# A helical minibinder on reactive intermediate/imine deaminase

The binder covers a largely polar surface of reactive intermediate/imine deaminase, where two stretches of loop lie beside a helical face. These binding assessments come from structure prediction, and neither the structures nor the outcomes are measured.

Target sequence: MREEINTSNAPKAIGPYTQAIKANGMLFLSGQIALIPDTMEMNDSSIETETNQVLDNLTAVLKEGGCAFNDVIRTEIFLKDMNDFAVVNKLYEEKLEGVNPKPARFTVEVARLPKDARIEISLVAVCKD

Starting binder, 87 residues: SSEEDQEELREALKEIYKMAKESMKENGKLTEKVIKAIKSYIDRIVNMKDLDEDDREMFERRLKLALLNYGVDKEDIERFLELLRRR

Computed backbone of the complex, before any changes:
Amino acid sequence: MREEINTSNAPKAIGPYTQAIKANGMLFLSGQIALIPDTMEMNDSSIETETNQVLDNLTAVLKEGGCAFNDVIRTEIFLKDMNDFAVVNKLYEEKLEGVNPKPARFTVEVARLPKDARIEISLVAVCKD
Amino acid sequence: SSEEDQEELREALKEIYKMAKESMKENGKLTEKVIKAIKSYIDRIVNMKDLDEDDREMFERRLKLALLNYGVDKEDIERFLELLRRR
Repeated sequence: MREEINTSNAPKAIGPYTQAIKANGMLFLSGQIALIPDTMEMNDSSIETETNQVLDNLTAVLKEGGCAFNDVIRTEIFLKDMNDFAVVNKLYEEKLEGVNPKPARFTVEVARLPKDARIEISLVAVCKD
Repeated sequence: SSEEDQEELREALKEIYKMAKESMKENGKLTEKVIKAIKSYIDRIVNMKDLDEDDREMFERRLKLALLNYGVDKEDIERFLELLRRR
């Protein structure tokens, strides 16, 4: 049986998706861009700020699903410009401080993201009962 | 904390986003009105005893992200963050 995860502390779903689905102890998160939950505007003054907003949105969804970043097993990173990789990777690493093992991951450059975002991140986590 | 209490924090932060954006754009600095709103938000977080630590950290990060997004000086941001550490 699958469970819808929905929190006011992350951007509301505005299309045919949910913030995350929990099933069989696993949490499947929708990709996040740097929408500010309370205004639904992009927080994109810099790649640093944009990345931190994405990570904060994912943190809120993880928490609602009963997980934390320590429970993440898969990370998918989508970049508009691979030249941003070093900055994004540093912030990602800081978010994962103390996490072991690190999640499996890919990073790719894409032609375009929703709202002309520079970054989108999706996660899968295994949440303890 | 109750969902109602967190909604009050989200609404306060939404107003801070609007006010700080306008203040920085028009004045290059935060006006007294915006500073007062930020301090009120901080006081709510500090005094909300039943807010769990993860949610407290989230509301603190959101304030920091808002101020950075609108170009507030890092030294001013740190002064606000010190207020969050009051006992």

The binder's first helix lies against the target loops carrying Asn9, Ile36 and Asp38. Its third helix crosses the helical face, from target Lys63 past Asp56 to Asn52, and reaches the loop at Asn43. Each variant is made from, and compared with, the best design so far, called the working design. Mutations are always in the binder.

## The loops at Asn9 and Asp38

The first variant has alanine in place of Arg10, arginine in place of Lys21 and phenylalanine in place of Leu68. Arg10 hydrogen-bonds to target Asn9 and rests against Ser8 and Asp38, while the other two only graze target Glu41 and Ser45, respectively. Computed binding goes down sharply, and no reliable complex emerges. Losing arginine's reach and hydrogen-bond donors is a plausible cause, although the mutations cannot be separated.

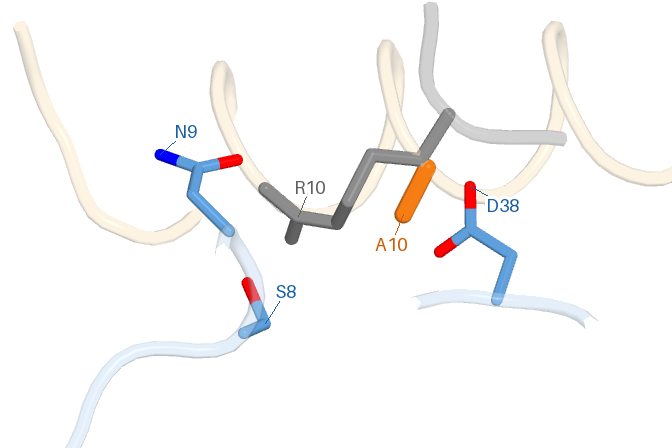
Alanine in place of Arg10 near target Ser8, Asn9 and Asp38, with the old side chain gray, the new one orange and target residues blue. In every panel, a dashed line is a polar contact in that particular model; some don't hold up in repeat predictions, and the text doesn't count them.

Next come lysine in place of Arg10, phenylalanine in place of Met58 and isoleucine in place of Arg62. Met58 and Arg62 both lean on target Asn9, and Arg62 also hydrogen-bonds to its backbone, touches Pro37 and forms a salt bridge with Asp56. Computed binding drops steeply, leaving the binder's placement uncertain. Isoleucine can make neither of those polar bonds, which may contribute.

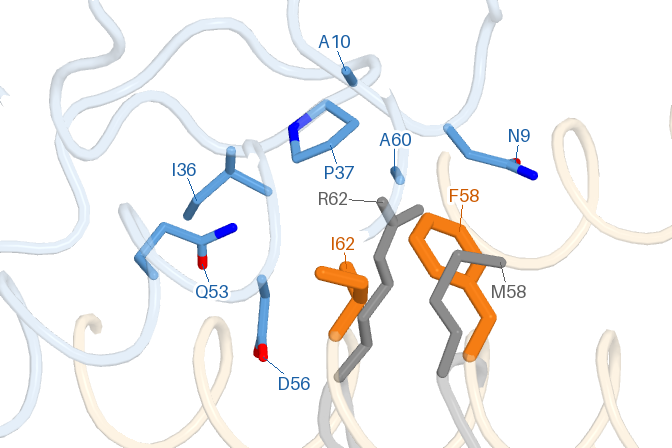
Isoleucine in place of Arg62 and phenylalanine in place of Met58, with target Asn9, Pro37 and Asp56.

Another variant carries methionine in place of Gln6, leucine in place of Lys14 and isoleucine in place of Met58. Gln6 hydrogen-bonds to target Asn9, which Met58 also touches, and Lys14 lies against Asp38. Computed binding goes far down, with no dependable arrangement. Hydrocarbon-rich replacements probably suit these polar partners poorly.

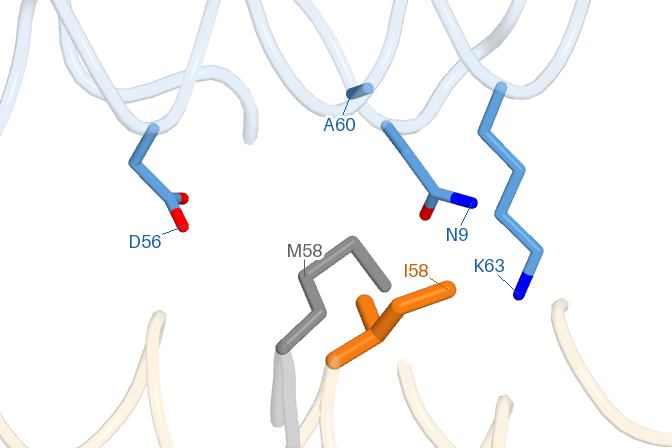
Isoleucine in place of Met58, near target Asn9, Asp56, Ala60 and Lys63.

Arginine in place of Lys14 alone alters the side chain resting on target Asp38. Computed binding holds about level, and the starting design is kept. Arg14 still touches Asp38 and binder Tyr17 joins it, but Arg10 loses that contact and Asn69 loses its hydrogen bonds to target Ser45. Either long, positive side chain appears acceptable here.

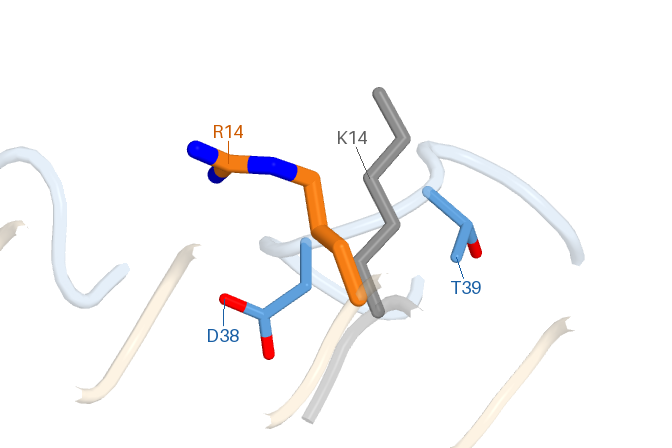
Arginine in place of Lys14, beside target Asp38 and Thr39.

## The helical face and the adjoining loops

A further variant combines arginine in place of Glu3, serine in place of Asp52 and glutamate in place of Arg61. Glu3 only brushes target Ser8, and Asp52 forms a salt bridge with target Lys63. Arg61 pairs with target Asp56, though it also lies near the positive Lys95. Computed binding falls a long way, and no trustworthy complex forms. Glu61 would face Asp56 with a like charge, perhaps outweighing any attraction to Lys95, while Ser52 cannot form a salt bridge.

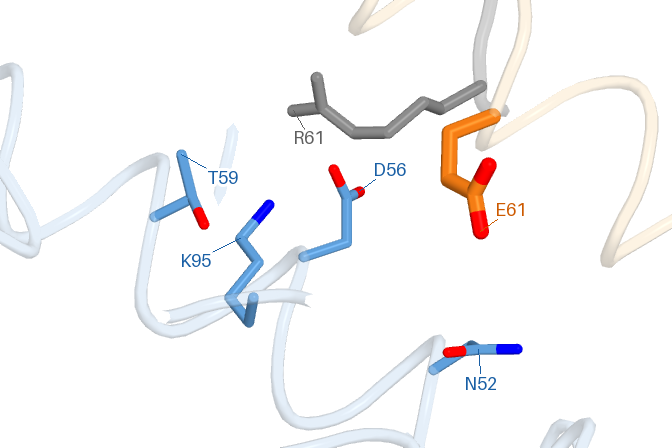
Glutamate in place of Arg61, near target Asp56 and Lys95.

Tyrosine in place of both Gln6 and Arg10, with lysine in place of Met58, changes residues that all touch target Asn9. Computed binding goes down heavily, and the binder has no clear position. Rigid rings may fit around this asparagine less readily than flexible hydrogen-bond donors.

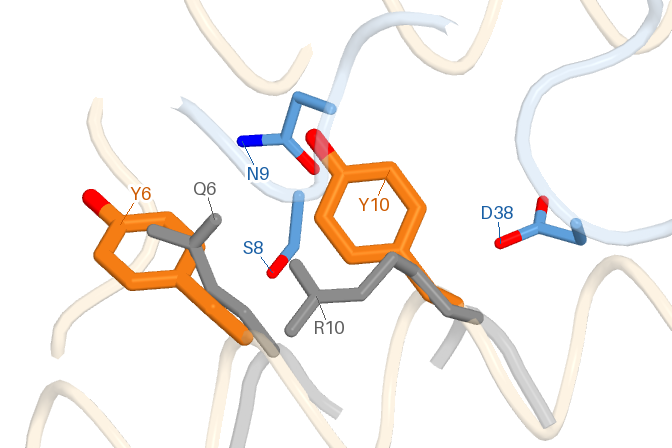
Tyrosine in place of Arg10 and Gln6, laid onto the earlier design's pose beside target Ser8, Asn9 and Asp38.

The next variant has leucine in place of Glu3, glutamate in place of Arg10 and glutamine in place of Arg62. Glu3 is marginal to the interface, whereas both arginines hydrogen-bond to target Asn9. Computed binding plunges, without a credible complex. Removing positive charge near target Asp38 and Asp56, and adding a carboxylate, is a likely cost.

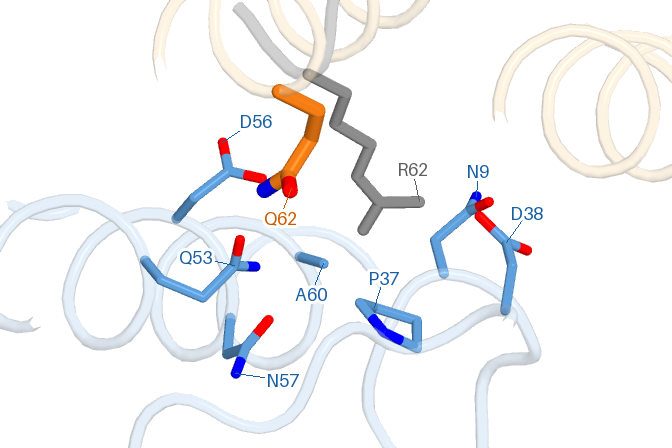
Glutamine in place of Arg62, laid onto the earlier design's pose near target Asn9, Pro37 and Asp56.

Phenylalanine in place of Tyr17 comes with glutamate in place of both Asp52 and Leu68. Tyr17 rests on target Ile36, Asp52 pairs with Lys63, and Leu68 hardly reaches Ser45. Computed binding goes up, and this becomes the working design. Phe17 lies against target Asp38 and Thr39, Glu68 meets Thr49, and Glu52 has no lasting partner. Binder Asp54 now forms a salt bridge with Lys63, and Leu13 touches Asp38, while Arg10 loses its hold on Asn9 and Asp38. The new contact at Thr49 may help, but no single mutation can be credited.

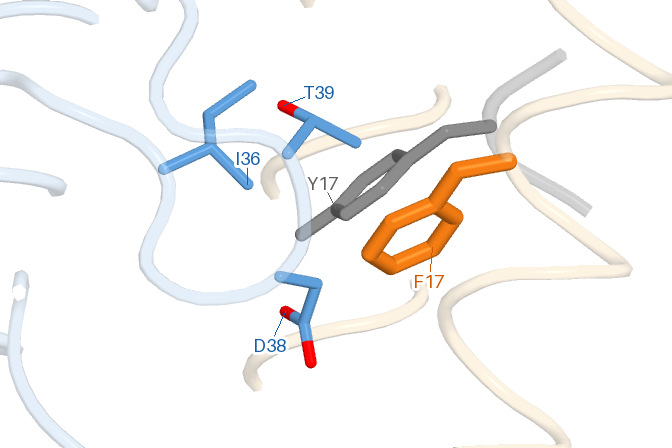
Phenylalanine in place of Tyr17, with target Ile36, Asp38 and Thr39.

On this background come arginine in place of Gln6, alanine in place of Leu65 and tyrosine in place of Glu68. Gln6 now only skims target Asn9, and Glu68 touches Thr49. Leu65 sits against target Asn52, Gln53 and Asp56, and its backbone hydrogen-bonds to Asn43. Computed binding goes down sharply, with no convincing placement. Alanine is probably too small to cover the surface that leucine occupies.

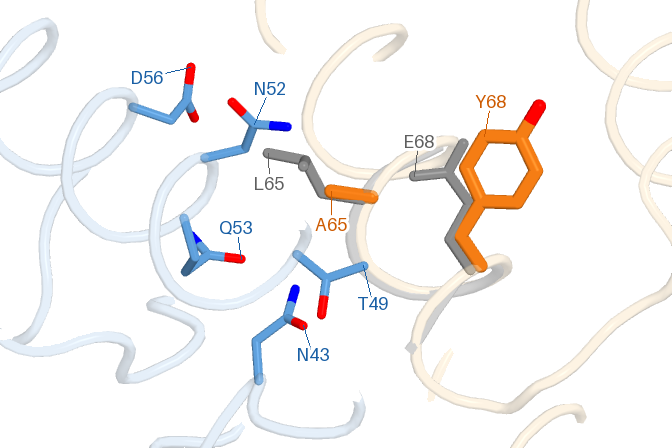
Alanine in place of Leu65 and tyrosine in place of Glu68, laid onto the earlier design's pose near target Thr49, Asn52, Gln53 and Asp56.

## The loop from Ile36 to Ser45

Leucine in place of Met19 and lysine in place of Glu22 accompany tyrosine in place of Asn69. The first two positions have no persistent target contact. Asn69 touches target Asn43 and hydrogen-bonds to the backbone of Met42, Asp44 and Ser45. Computed binding drops greatly, and the complex is unresolved. With no dependable contacts to inspect, a change at the interface cannot be told apart from one within the binder.

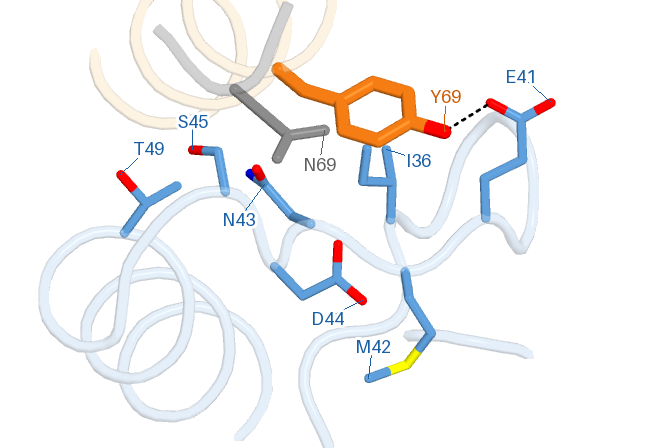
Tyrosine in place of Asn69, beside target Ile36 and the stretch from Glu41 to Ser45.

Tyrosine in place of Asn69 returns, now with glutamate in place of Asp54 and tyrosine in place of Leu65. Asp54 pairs with target Lys63, and Leu65 covers Asn52, Gln53 and Asp56. Computed binding goes down. Glu54 keeps the salt bridge, and Tyr69 touches target Ile36 and hydrogen-bonds to Glu41. Tyr65 touches Gln53 and hydrogen-bonds to Asp56, but the Asn52 contact and the backbone bond to Asn43 are gone. The larger ring may sit less well than leucine.

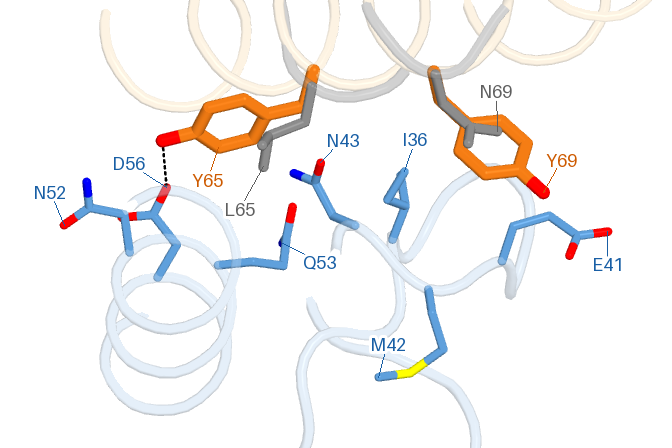
Tyrosine in place of Asn69 and Leu65, with the old binder laid onto the new pose near target Ile36, Glu41, Gln53 and Asp56.

Another combination joins tyrosine in place of Asn69 to lysine in place of both Glu22 and Arg79. Of the original residues, only Asn69 steadily touches the target, along Met42 to Ser45. Computed binding goes up, giving a new working design. Tyr69 rests on target Ile36, Glu41 and Asn43 and hydrogen-bonds to Glu41, while neither lysine makes steady contact. Binder Arg10 regains its bond to Asn9, and Glu52 and Asp55 pair with target Lys63.

Tyrosine offers a surface for Ile36 and a hydroxyl for Glu41, yet it also appears in the two preceding variants, so its companions matter. The variant that shares Lys22 and Tyr69 differs only in having Leu19 and Arg79, which suggests an indirect effect that target contacts do not explain.

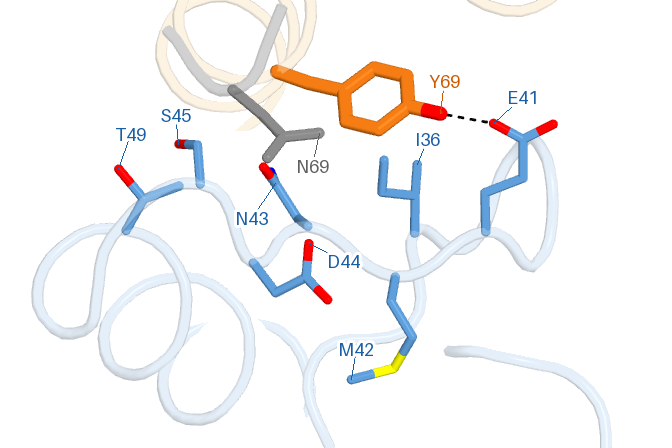
Tyrosine in place of Asn69, with target Ile36, Glu41 and Asn43.

Tyrosine in place of Phe17, alone, restores a hydroxyl to the ring now lying on target Ile36, Asp38 and Thr39. Computed binding goes up, and the mutation is carried forward. The ring keeps the same partners, and Tyr69 stops resting on Glu41 but retains its hydrogen bond. The contacts do not explain the gain, though a hydroxyl may suit this polar loop. The earlier rise with Phe17 may therefore have come from its accompanying mutations.

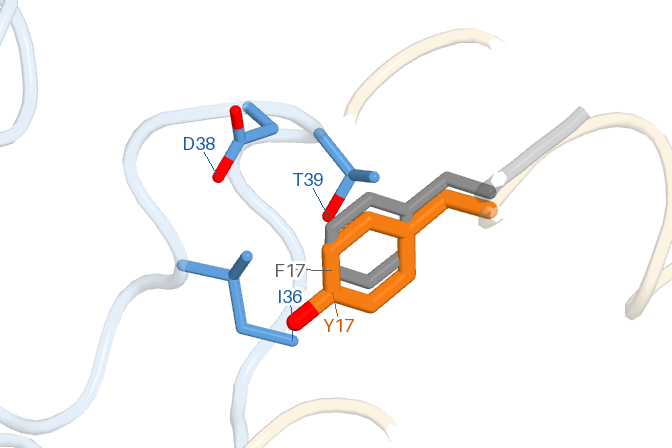
Tyrosine in place of Phe17, against target Ile36, Asp38 and Thr39.

## Between Ile36 and Lys63

Phenylalanine in place of Tyr17 is next combined with asparagine in place of Asp54 and tyrosine in place of Arg61. Tyr17 lies on the Ile36 loop, while Asp54 and Arg61 form salt bridges with target Lys63 and Asp56, respectively. Computed binding goes far down, with no reliable complex. Neutralizing both charges probably compounds the cost of removing the hydroxyl.

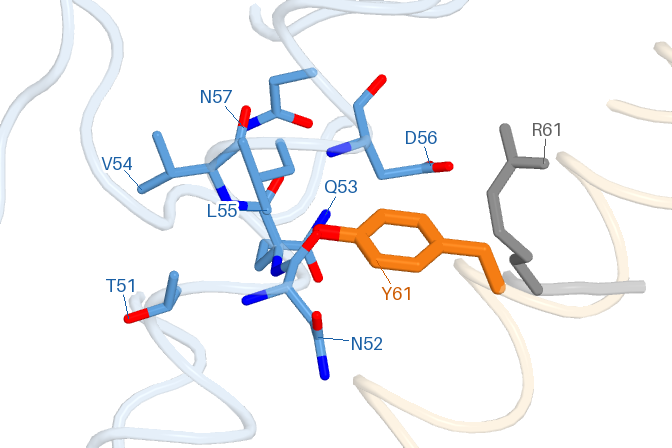
Tyrosine in place of Arg61, laid onto the earlier design's pose near target Asn52 and Asp56.

Another variant has lysine in place of Tyr17, tyrosine in place of Asp54 and tryptophan in place of Tyr69. Both original rings touch target Ile36, and Asp54 pairs with Lys63. Computed binding falls steeply, and the placement becomes uncertain. Lysine lacks a flat face, Tyr54 lacks a charge, and tryptophan may be too bulky; any of these could contribute.

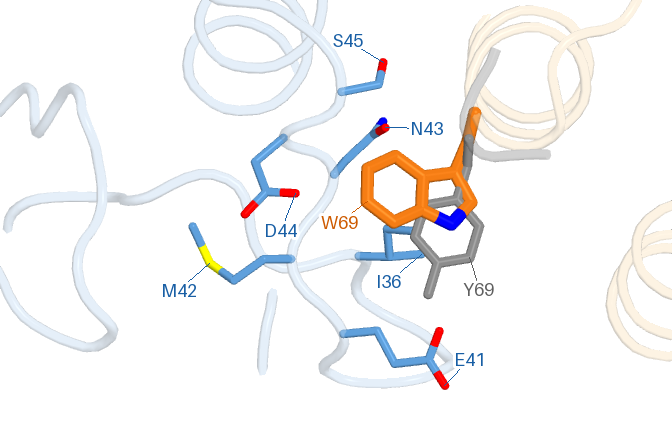
Tryptophan in place of Tyr69, near target Ile36, Glu41 and Asn43.

Tyrosine in place of both Lys21 and Leu65 comes with threonine in place of Tyr69. Lys21 now forms a salt bridge with target Glu41, to which Tyr69 hydrogen-bonds, and Leu65 covers the patch around Gln53. Computed binding goes down by a wide margin, leaving no credible arrangement. Glu41 would probably lose both partners, and Tyr65 again accompanies a decline.

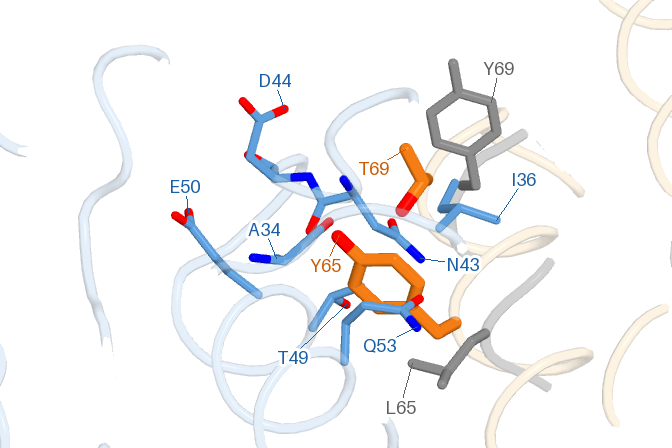
Tyrosine in place of Leu65 and threonine in place of Tyr69, laid onto the earlier design's pose near target Ile36, Asn43 and Gln53.

## What the surface asks of a binder

The best design overall is the working design with Tyr17 restored. It differs from the start by Lys22, Glu52, Glu68, Tyr69 and Lys79. Its computed binding is far higher, and its interface is predicted with confidence.

Final binder: SSEEDQEELREALKEIYKMAKKSMKENGKLTEKVIKAIKSYIDRIVNMKDLEEDDREMFERRLKLALEYYGVDKEDIEKFLELLRRR

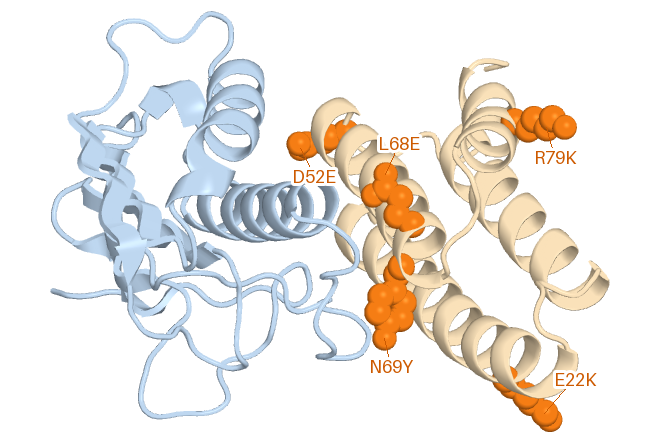
The whole final complex, with the target pale blue, the binder pale orange and the side chains that differ from the start as orange spheres.

The predictions favor flexible hydrogen-bond donors around target Asn9, supplied by binder Gln6, Arg10 and Arg62, with Met58 alongside. On the helical face they favor acidic residues at binder positions 52, 54 and 55 for target Lys63, and Arg61 for Asp56. Binder Leu65 fits the patch around Gln53, and Glu68 hydrogen-bonds to Thr49. Over the Ile36 loop they favor tyrosines at binder positions 17 and 69, with Lys21 opposite target Glu41.

The predictions argue against neutralizing or reversing the paired charges, replacing the donors near Asn9 with rings or hydrocarbon, and making Leu65 much smaller or larger. Even positions away from the target can matter. Only the preference for tyrosine over phenylalanine at position 17 and the tolerance of arginine at position 14 rest on single mutations; the rest is inferred from combinations and modelled contacts.